The target is a phage ABA sandwich domain-containing protein.

Target sequence: MSDRELIRLAAKAAGVNGPQVQGFDGMVIGNERDGHIFWNPLKDNGDALRLAVDLRMEVYHGEDEGAAVYASYTNPSRAAIAYMIEYYDDINNMGDPYAATRRAIVRAAAQIGENNGN

Starting minibinder sequence: MITREEVEAKAEELKRYLDADDLERLAEVLEEMGEIMRELAREGAVSPRAERIVRLAKDIVVLHEKKGKLSPLARDALDELVEAYRRRAERLPR

The two are predicted to dock like this:
């Protein structure tokens, strides 16, 4: 699944509204009159942290798998469950634990958005 | 004592049922892996969180049983869990 589609699904889960424009993977928030804000939780630590907090995600740093991180979400009402692991050495993360953490959060959020019928 | 070969064999069993979209069998194998992770944690070989991760994976599979297939991202999560178990097995004695 492409980064563009991951961000779209994560935005769906978080209720982030805006178009995705050609040449950008993220969401564009705002309007032509007041200006635009880029939302890209794969690249921006603040966007990723807000996403994880808003969805009440749990984030763990792996002990048994070596250098890894996972993000999970369990809704007590049982509407959604999500879980993703990211390895630091994955080509998408390039050994960067912050990139792996952002990616785990986004992919877990996208899993929620993928299953959300709203 | 849980051996490397036992964990590797279970990871390959998970992969087979995942590839076959046999969600009922996949959930059964995930339950068995949860027991393996619990025993490894009792032996000090993995953290107690290992069993919790397997339980989350089983719950994801159960949520998809009525549809008969995993969503694309749920499938990715299970594929990555198989890889996680392969990596864990490598850290156990030969």
């Amino acid at each position: 699944m492409s980064d563009r589609e991951l961000i779209r699904l994560a935005a769906k889960a978080a209720g982030v509204n805006g178009p995705q424009v050609q040449g950008f993977d993220g969401m564009v928030i705002g309007n032509e009159r007041d200006g635009h804000i880029f939302w890209n939780p794969l690249k921006d630590n603040g966007d990723a942290l807000r996403l994880a907090v808003d969805l009440r995600m749990e984030v763990y740093h792996g002990e048994d798998e070596g250098a890894a991180v996972y993000a999970s979400y369990t809704n007590p009402s049982r509407a959604a469950i999500a879980y993703m692991i990211e390895y630091y050495d994955d080509i998408n993360n390039m050994g960067d634990p912050y990139a792996a953490t952002r990616r785990a959060i986004v992919r877990a959020a996208a899993q929620i958005g993928e299953n959300n019928g709203n | 004592m849980i051996t490397r070969e036992e964990v590797e064999a279970k990871a390959e069993e998970l992969k087979r049922y995942l590839d076959a979209d046999d969600l009922e069998r996949l959930a059964e194998v995930l339950e068995e892996m949860g027991e393996i992770m619990r025993e490894l944690a009792r032996e000090g070989a993995v953290s107690p969180r290992a069993e919790r991760i397997v339980r989350l994976a089983k719950d994801i599979v159960v949520l998809h049983e009525k549809k008969g297939k995993l969503s694309p991202l749920a499938r990715d999560a299970l594929d990555e869990l198989v890889e996680a178990y392969r990596r864990r097995a490598e850290r156990l004695p030969r």

All structures and binding effects described here were predicted by computation, and none were measured.

Round 1 made the mutation R88K in helix 4 of the starting binder, the first template. The predicted effect was neutral. Arg88 had packed against the target's Asp64 and Glu65 and formed a salt bridge with Glu65. Lysine paired with both acids, while binder Ser47 lost a hydrogen bond to Asp64. Either positive side chain apparently suited this acidic loop, and the template was unchanged.

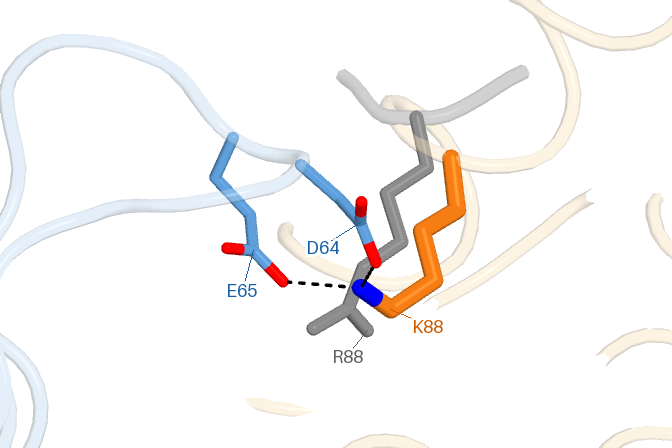
R88K beside target Asp64 and Glu65, with the old side chain gray, the new one orange and target residues blue, as in all the close-ups. Here and below, any dashes link polar atoms that lie close in one sampled model; a bond that most other predictions lack is treated as absent in the text.

Round 2 introduced A77Q in helix 4, and the calculation strongly disfavored it. Ala77 had rested against the target's Tyr83 and Met84, whereas the glutamine variant could not be placed on the target with confidence. Alanine's methyl group lets a helix approach a surface closely, so the longer, polar side chain probably lacked room. Alanine stayed.

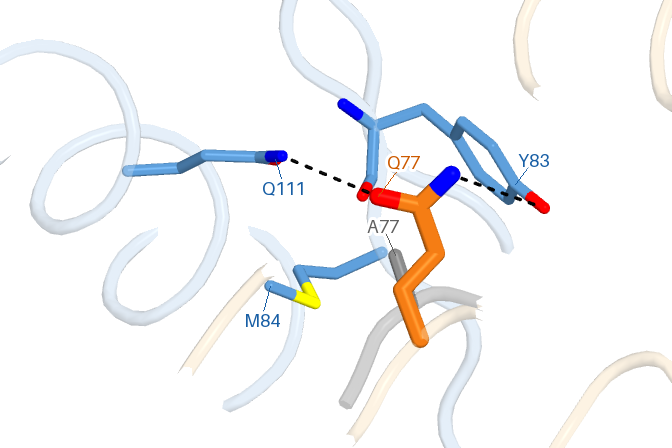
A77Q with target Tyr83, Met84 and Gln111.

In round 3, S71K, in the loop before helix 4, scored level with the template. Ser71 had touched the target's Glu114 and hydrogen-bonded to it. Lysine kept the contact and bonded to that residue's backbone, but formed no salt bridge. A nearby opposite charge was evidently no guarantee of an ion pair, and serine was retained.

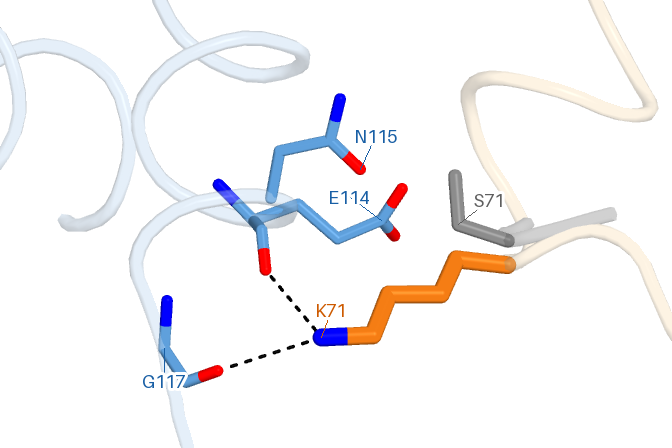
S71K with target Glu114, Asn115 and Gly117.

Round 4 combined I60E in helix 3 with L73S and A77Y in helix 4. The variant ranked far worse and was set aside. In the template, Ile60 had covered target residues Ile81 to Tyr83, while Leu73 had nestled among Met1, Leu6, Met84, Ala110, Gln111 and Glu114. No reliable binding arrangement emerged after these greasy side chains became polar and the small Ala77 became bulky. Any of the three mutations could have been responsible.

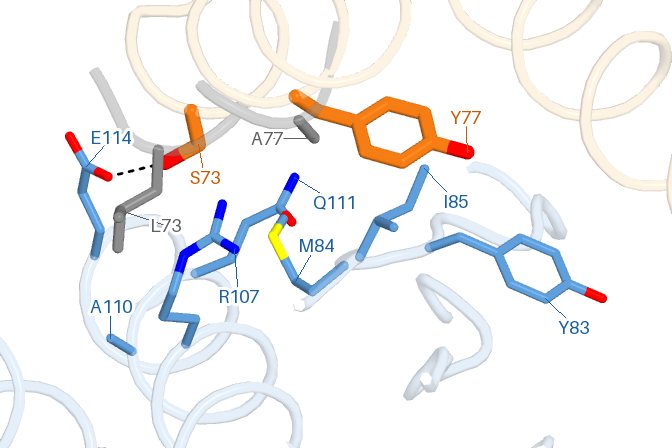
L73S and A77Y with target Tyr83, Met84, Ile85, Arg107, Ala110, Gln111 and Glu114.

Round 5 tested L73N alone, which was expected to hurt binding. Asparagine still touched the target's Met1, Gln111 and Glu114 and hydrogen-bonded to Glu114, but it lost leucine's packing against Leu6, Met84 and Ala110. Although similar to leucine in size, it is polar, and its amide was probably a poor substitute for hydrocarbon in this recess. The template kept Leu73.

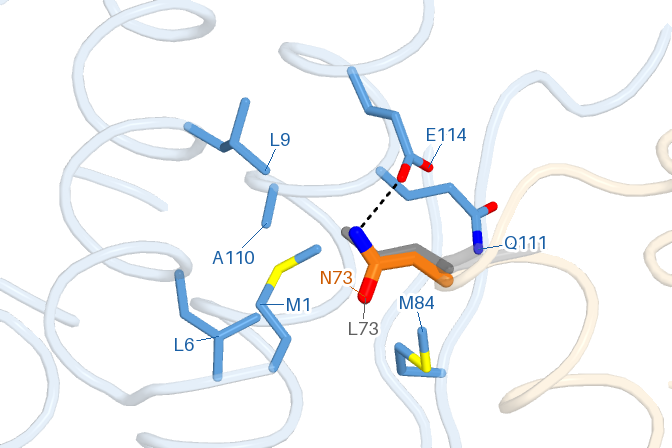
L73N with target Met1, Leu6, Leu9, Met84, Ala110, Gln111 and Glu114.

Round 6 brought together I53M and K67R in helix 3 and E80S in helix 4, and the predicted effect was positive. Ile53 had contacted the target's Tyr70 and Tyr83, methionine packed mainly on Tyr70, and Arg67 only grazed Asn118. Binder Glu80 had formed a salt bridge with target Arg107 but also lay close to the like-charged Glu86. Serine gave up both interactions while preserving the hydrogen bond from the binder's backbone to Tyr87. Relief of repulsion may have contributed, although no mutation was tested alone. All three entered the template.

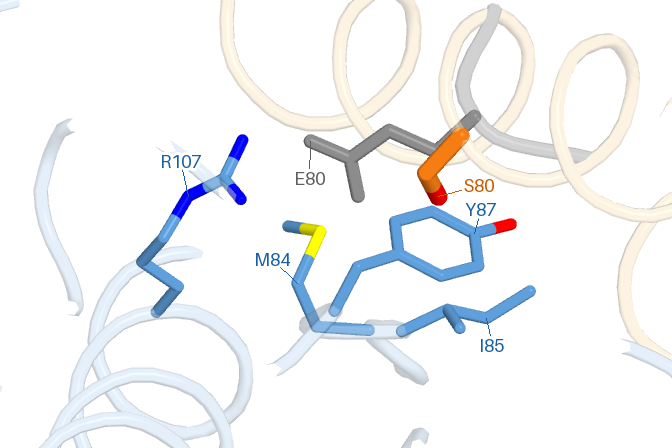
E80S with target Met84, Ile85, Tyr87 and Arg107.

Round 7 changed the new serine with S80P, which scored far below the template. The backbone hydrogen bond to target Tyr87 disappeared, and proline scarcely reached that ring. Binder Glu83 also lost its packing on Tyr87. Proline cannot donate a backbone hydrogen bond and tends to bend helices, so it probably disturbed this stretch of helix 4. Ser80 remained.

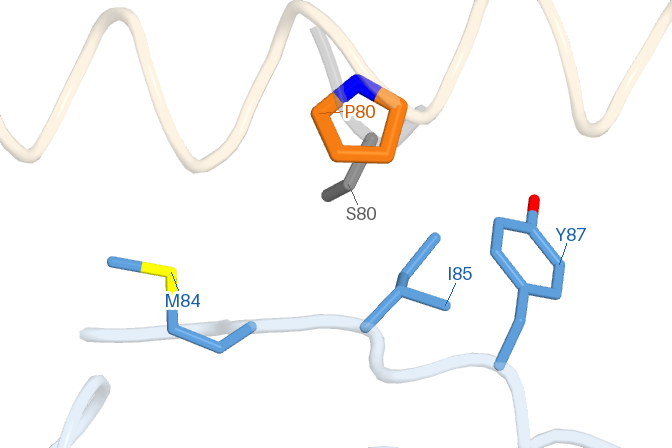
S80P with target Met84, Ile85 and Tyr87.

The mutation in round 8 was A84L, one turn farther along helix 4, and it was expected to help binding. Ala84 had offered only a backbone hydrogen bond to target Tyr87. Leucine preserved that bond and added packing against Glu65, Ile85 and Tyr87. The larger hydrophobic side chain appeared to fill space that alanine had left empty, and this variant became the template.

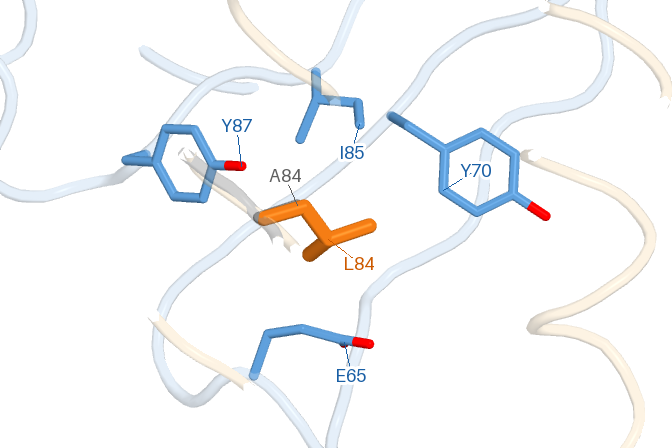
A84L with target Glu65, Tyr70, Ile85 and Tyr87.

Round 9 tried L73Y, with a strongly negative predicted effect. Tyrosine retained leucine's packing partners and also reached the target's Leu9, but the backbone hydrogen bond to Glu114 was lost, as was binder Ser71's packing on that residue. These differences did not fully explain so large a drop. The rigid ring may have fitted the recess less comfortably than leucine, which was kept.

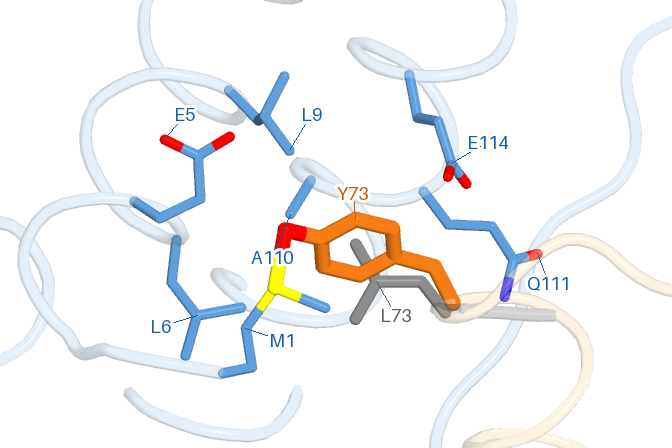
L73Y with target Met1, Glu5, Leu6, Leu9, Ala110, Gln111 and Glu114.

With L84R in round 10, the design ranked much worse, and the mutation was dropped. Leu84 had lain against the target's Glu65, Ile85 and Tyr87, but the arginine variant yielded no trustworthy model of the complex. Acidic target residues were close by, yet the result suggested that hydrophobic packing was worth more here than a positive charge.

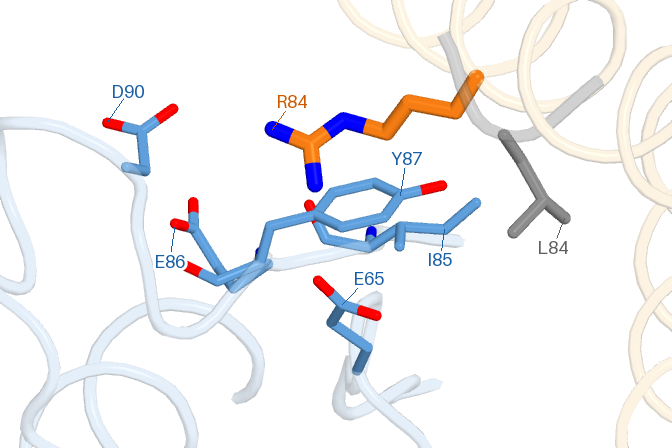
L84R with target Glu65, Ile85, Glu86, Tyr87 and Asp90.

Round 11 made L26A in helix 2 together with M53W, I60L and H64N in helix 3. The calculation favored the combination. Met53 had packed against the target's Tyr70, Tyr83 and Ile85, whereas tryptophan lay across Tyr60, Tyr70 and Ser72. Leu60 retained the contacts with Ile81 and Tyr83 but not Ala82, and neither Ala26 nor Asn64 made a lasting contact. Binder Ser80 also gained a hydrogen bond to the backbone of target Ile85. A broad indole ring against a tyrosine-rich strand surface was a plausible source of the gain, but its share was not isolated. All four mutations were carried forward.

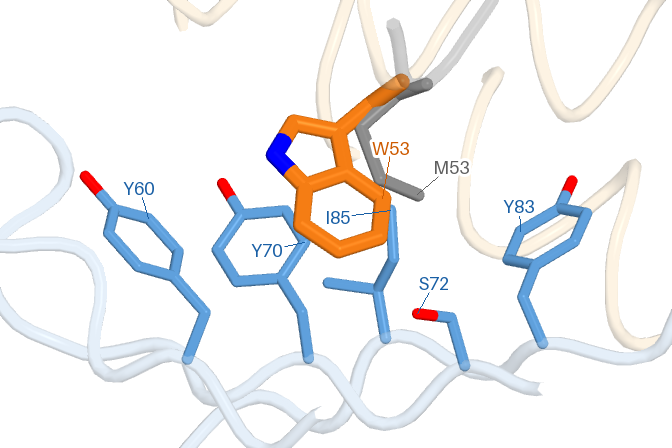
M53W with target Tyr60, Tyr70, Ser72, Tyr83 and Ile85.

Round 12 combined R52A, A57G, A77R and L84M, and the variant scored far below the template. Its position on the target was too uncertain to assign contacts. R52A removed the side chain that had paired with target Glu58, A57G removed a methyl group resting on Tyr83, and L84M altered the residue packed against Tyr70 and Ile85. A77R put a long, charged side chain where even glutamine had been poorly tolerated. The effects could not be separated, and none of the mutations was kept.

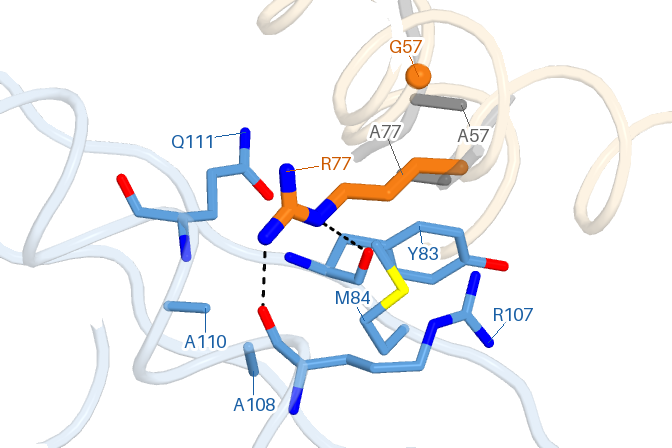
A77R and A57G with target Tyr83, Met84, Arg107, Ala108, Ala110 and Gln111.

In round 13, S80D, E83K and R91K, all in helix 4, were together expected to hurt binding severely. Asp80 gained a salt bridge to target Arg107 but lost serine's hydrogen bond to the Ile85 backbone. Meanwhile, binder Asp76 lost its own bridge to Arg107, so one ion pair had merely replaced another. Lys83 still packed on target Tyr87, while Lys91 gave up arginine's contact with Asp64 and only brushed Glu65. No single cause was established, and the template stood.

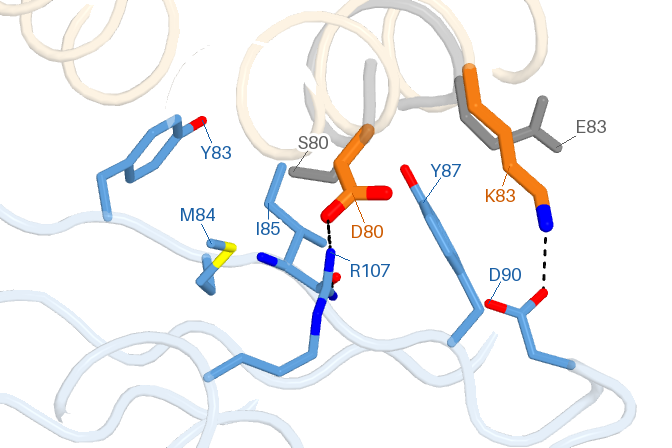
S80D and E83K with target Tyr83, Met84, Ile85, Tyr87, Asp90 and Arg107.

Round 14 introduced A77E, L84F and R87K along the same helix. The calculation disfavored the set heavily, and it was discarded. In the template, Ala77 had sat against target Tyr83, Leu84 against Tyr70 and Ile85, and Arg87 against Tyr87 while pairing with Asp89. The variant had no dependable docked structure. Crowding at position 77 was again a likely contributor, so the result said little about phenylalanine or lysine individually.

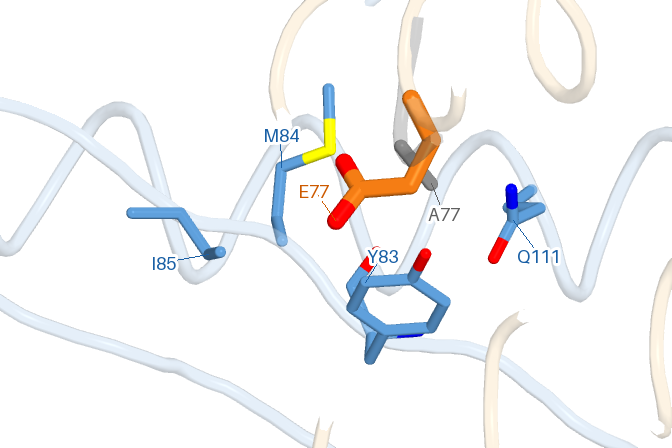
A77E with target Tyr83, Met84, Ile85 and Gln111.

For R49A, R67H, L73Q and R87S in round 15, the predicted effect was strongly negative. The model could not settle on how this variant would bind. Arg49 and Arg87 had each combined a salt bridge with packing on a tyrosine, the former with the target's Glu58 and Tyr60, the latter with Asp89 and Tyr87. Arg67 had hardly reached the target. Losing both anchoring arginines while making position 73 polar probably stripped support from several places at once. The template was retained.

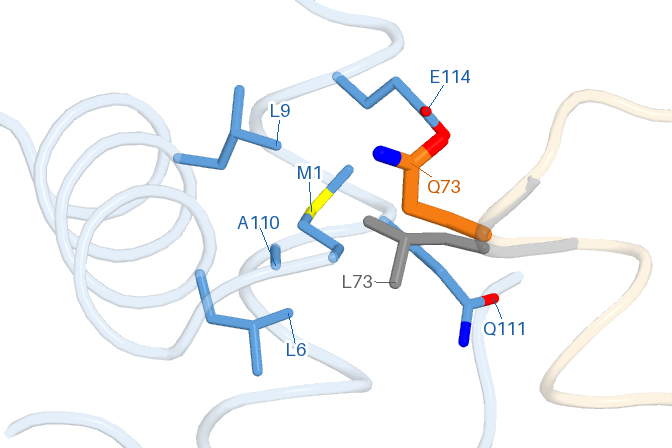
L73Q, overlaid on the template's pose, with target Met1, Leu6, Leu9, Ala110, Gln111 and Glu114.

Round 16 tested L60N, S80R, L84R and E90D, which together ranked worse and were not adopted. Asn60 traded packing on target Ile81 for hydrogen bonds to its backbone and to Gln111. Arg80 paired with the target's Asp90 but approached the like-charged Arg107. Arg84 did find a place in this background, pairing with target Asp64 and hydrogen-bonding to Tyr70, at the expense of leucine's packing. Binder residue 90 stayed clear of the interface, and Arg87 lost its bridge to target Asp89. The new polar bonds apparently did not repay what was lost.

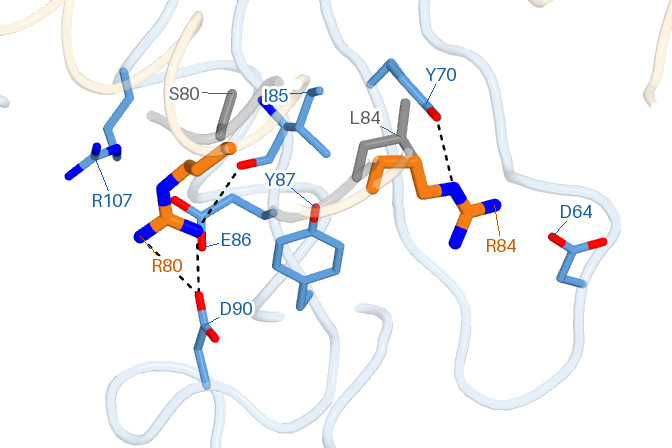
S80R and L84R with target Asp64, Tyr70, Ile85, Glu86, Tyr87, Asp90 and Arg107.

The mutations of round 17 were R52Q, L63E and S80N, and the variant scored below the template. Neutral Gln52 could not maintain the salt bridge to target Glu58. Leu63 had covered Ala79, Ala80 and Ile81, but glutamate touched only Ala79. Asn80 preserved serine's hydrogen bonds while its packing shifted from Ile85 to Tyr87. The lost ion pair and reduced hydrophobic cover were both plausible causes, and the set was left behind.

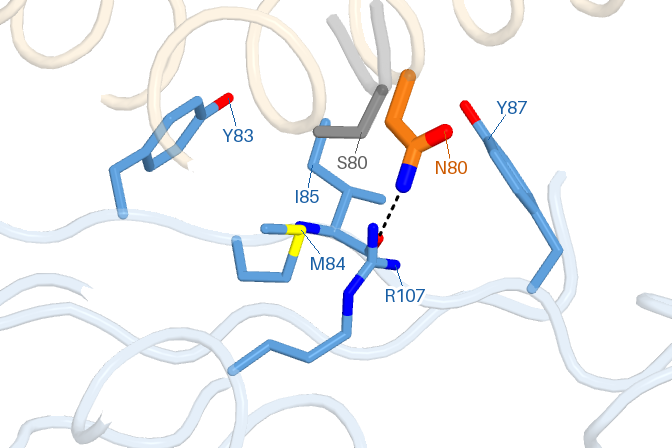
S80N with target Tyr83, Met84, Ile85, Tyr87 and Arg107.

Round 18 applied L63I, R88A and R91I, and the design ranked about the same. Ile63 held on to target Ile81, though not Ala79 or Ala80. Arg88 had only skimmed the target and Arg91 had touched Asp64, while neither replacement made a steady contact. These arginines near the binder's end therefore seemed to contribute little. The template was unchanged.

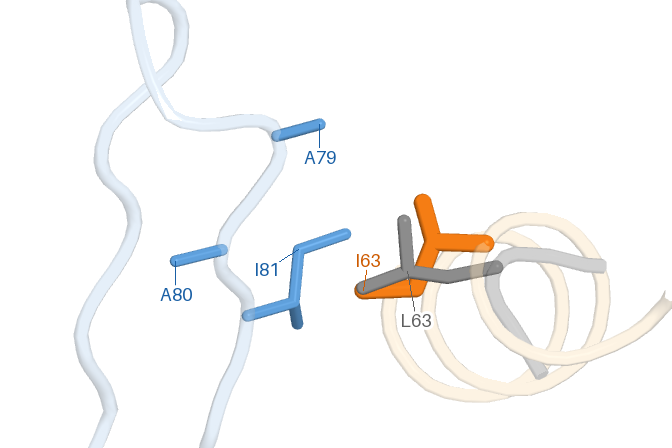
L63I with target Ala79, Ala80 and Ile81.

The best design overall was the one from round 11. It carried L26A, I53W, I60L, H64N, K67R, E80S and A84L, had a confidently modelled interface, and ranked far better than the starting binder in predicted binding.

Final sequence: MITREEVEAKAEELKRYLDADDLERAAEVLEEMGEIMRELAREGAVSPRAERWVRLAKDLVVLNEKRGKLSPLARDALDSLVELYRRRAERLPR

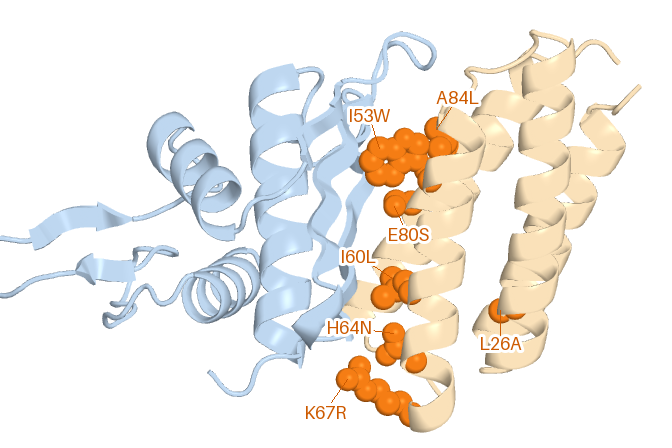
The whole final complex, with the target pale blue, the binder pale orange and side chains that differ from the start shown as orange spheres.

For this target, the predictions favored two binder helices presenting closely fitted hydrophobic side chains. In helix 3, Trp53 covered the target's Tyr60 and Tyr70, while Leu56, Ala57, Leu60 and Leu63 lined the strand from Ala79 to Tyr83. In helix 4, single mutations gave the clearest guidance: leucine at position 73 beside target Met1 and Ala110, a small alanine at 77 against Tyr83, and leucine at 84 against Ile85. A small, neutral serine suited position 80, between the target's opposite charges at Glu86 and Arg107, though it arrived alongside other mutations.

Around this core, the favored design paired binder Arg49 and Arg52 with target Glu58, Asp76 with Arg107, and Arg87 with Asp89, although these bridges were never tested singly. Positions 71, 88 and 91 appeared more tolerant. The calculations argued against enlarging Ala77, making position 73 polar or aromatic, placing proline at 80 or putting arginine at 84. Variants that exchanged hydrophobic packing for extra hydrogen bonds or salt bridges were not favored.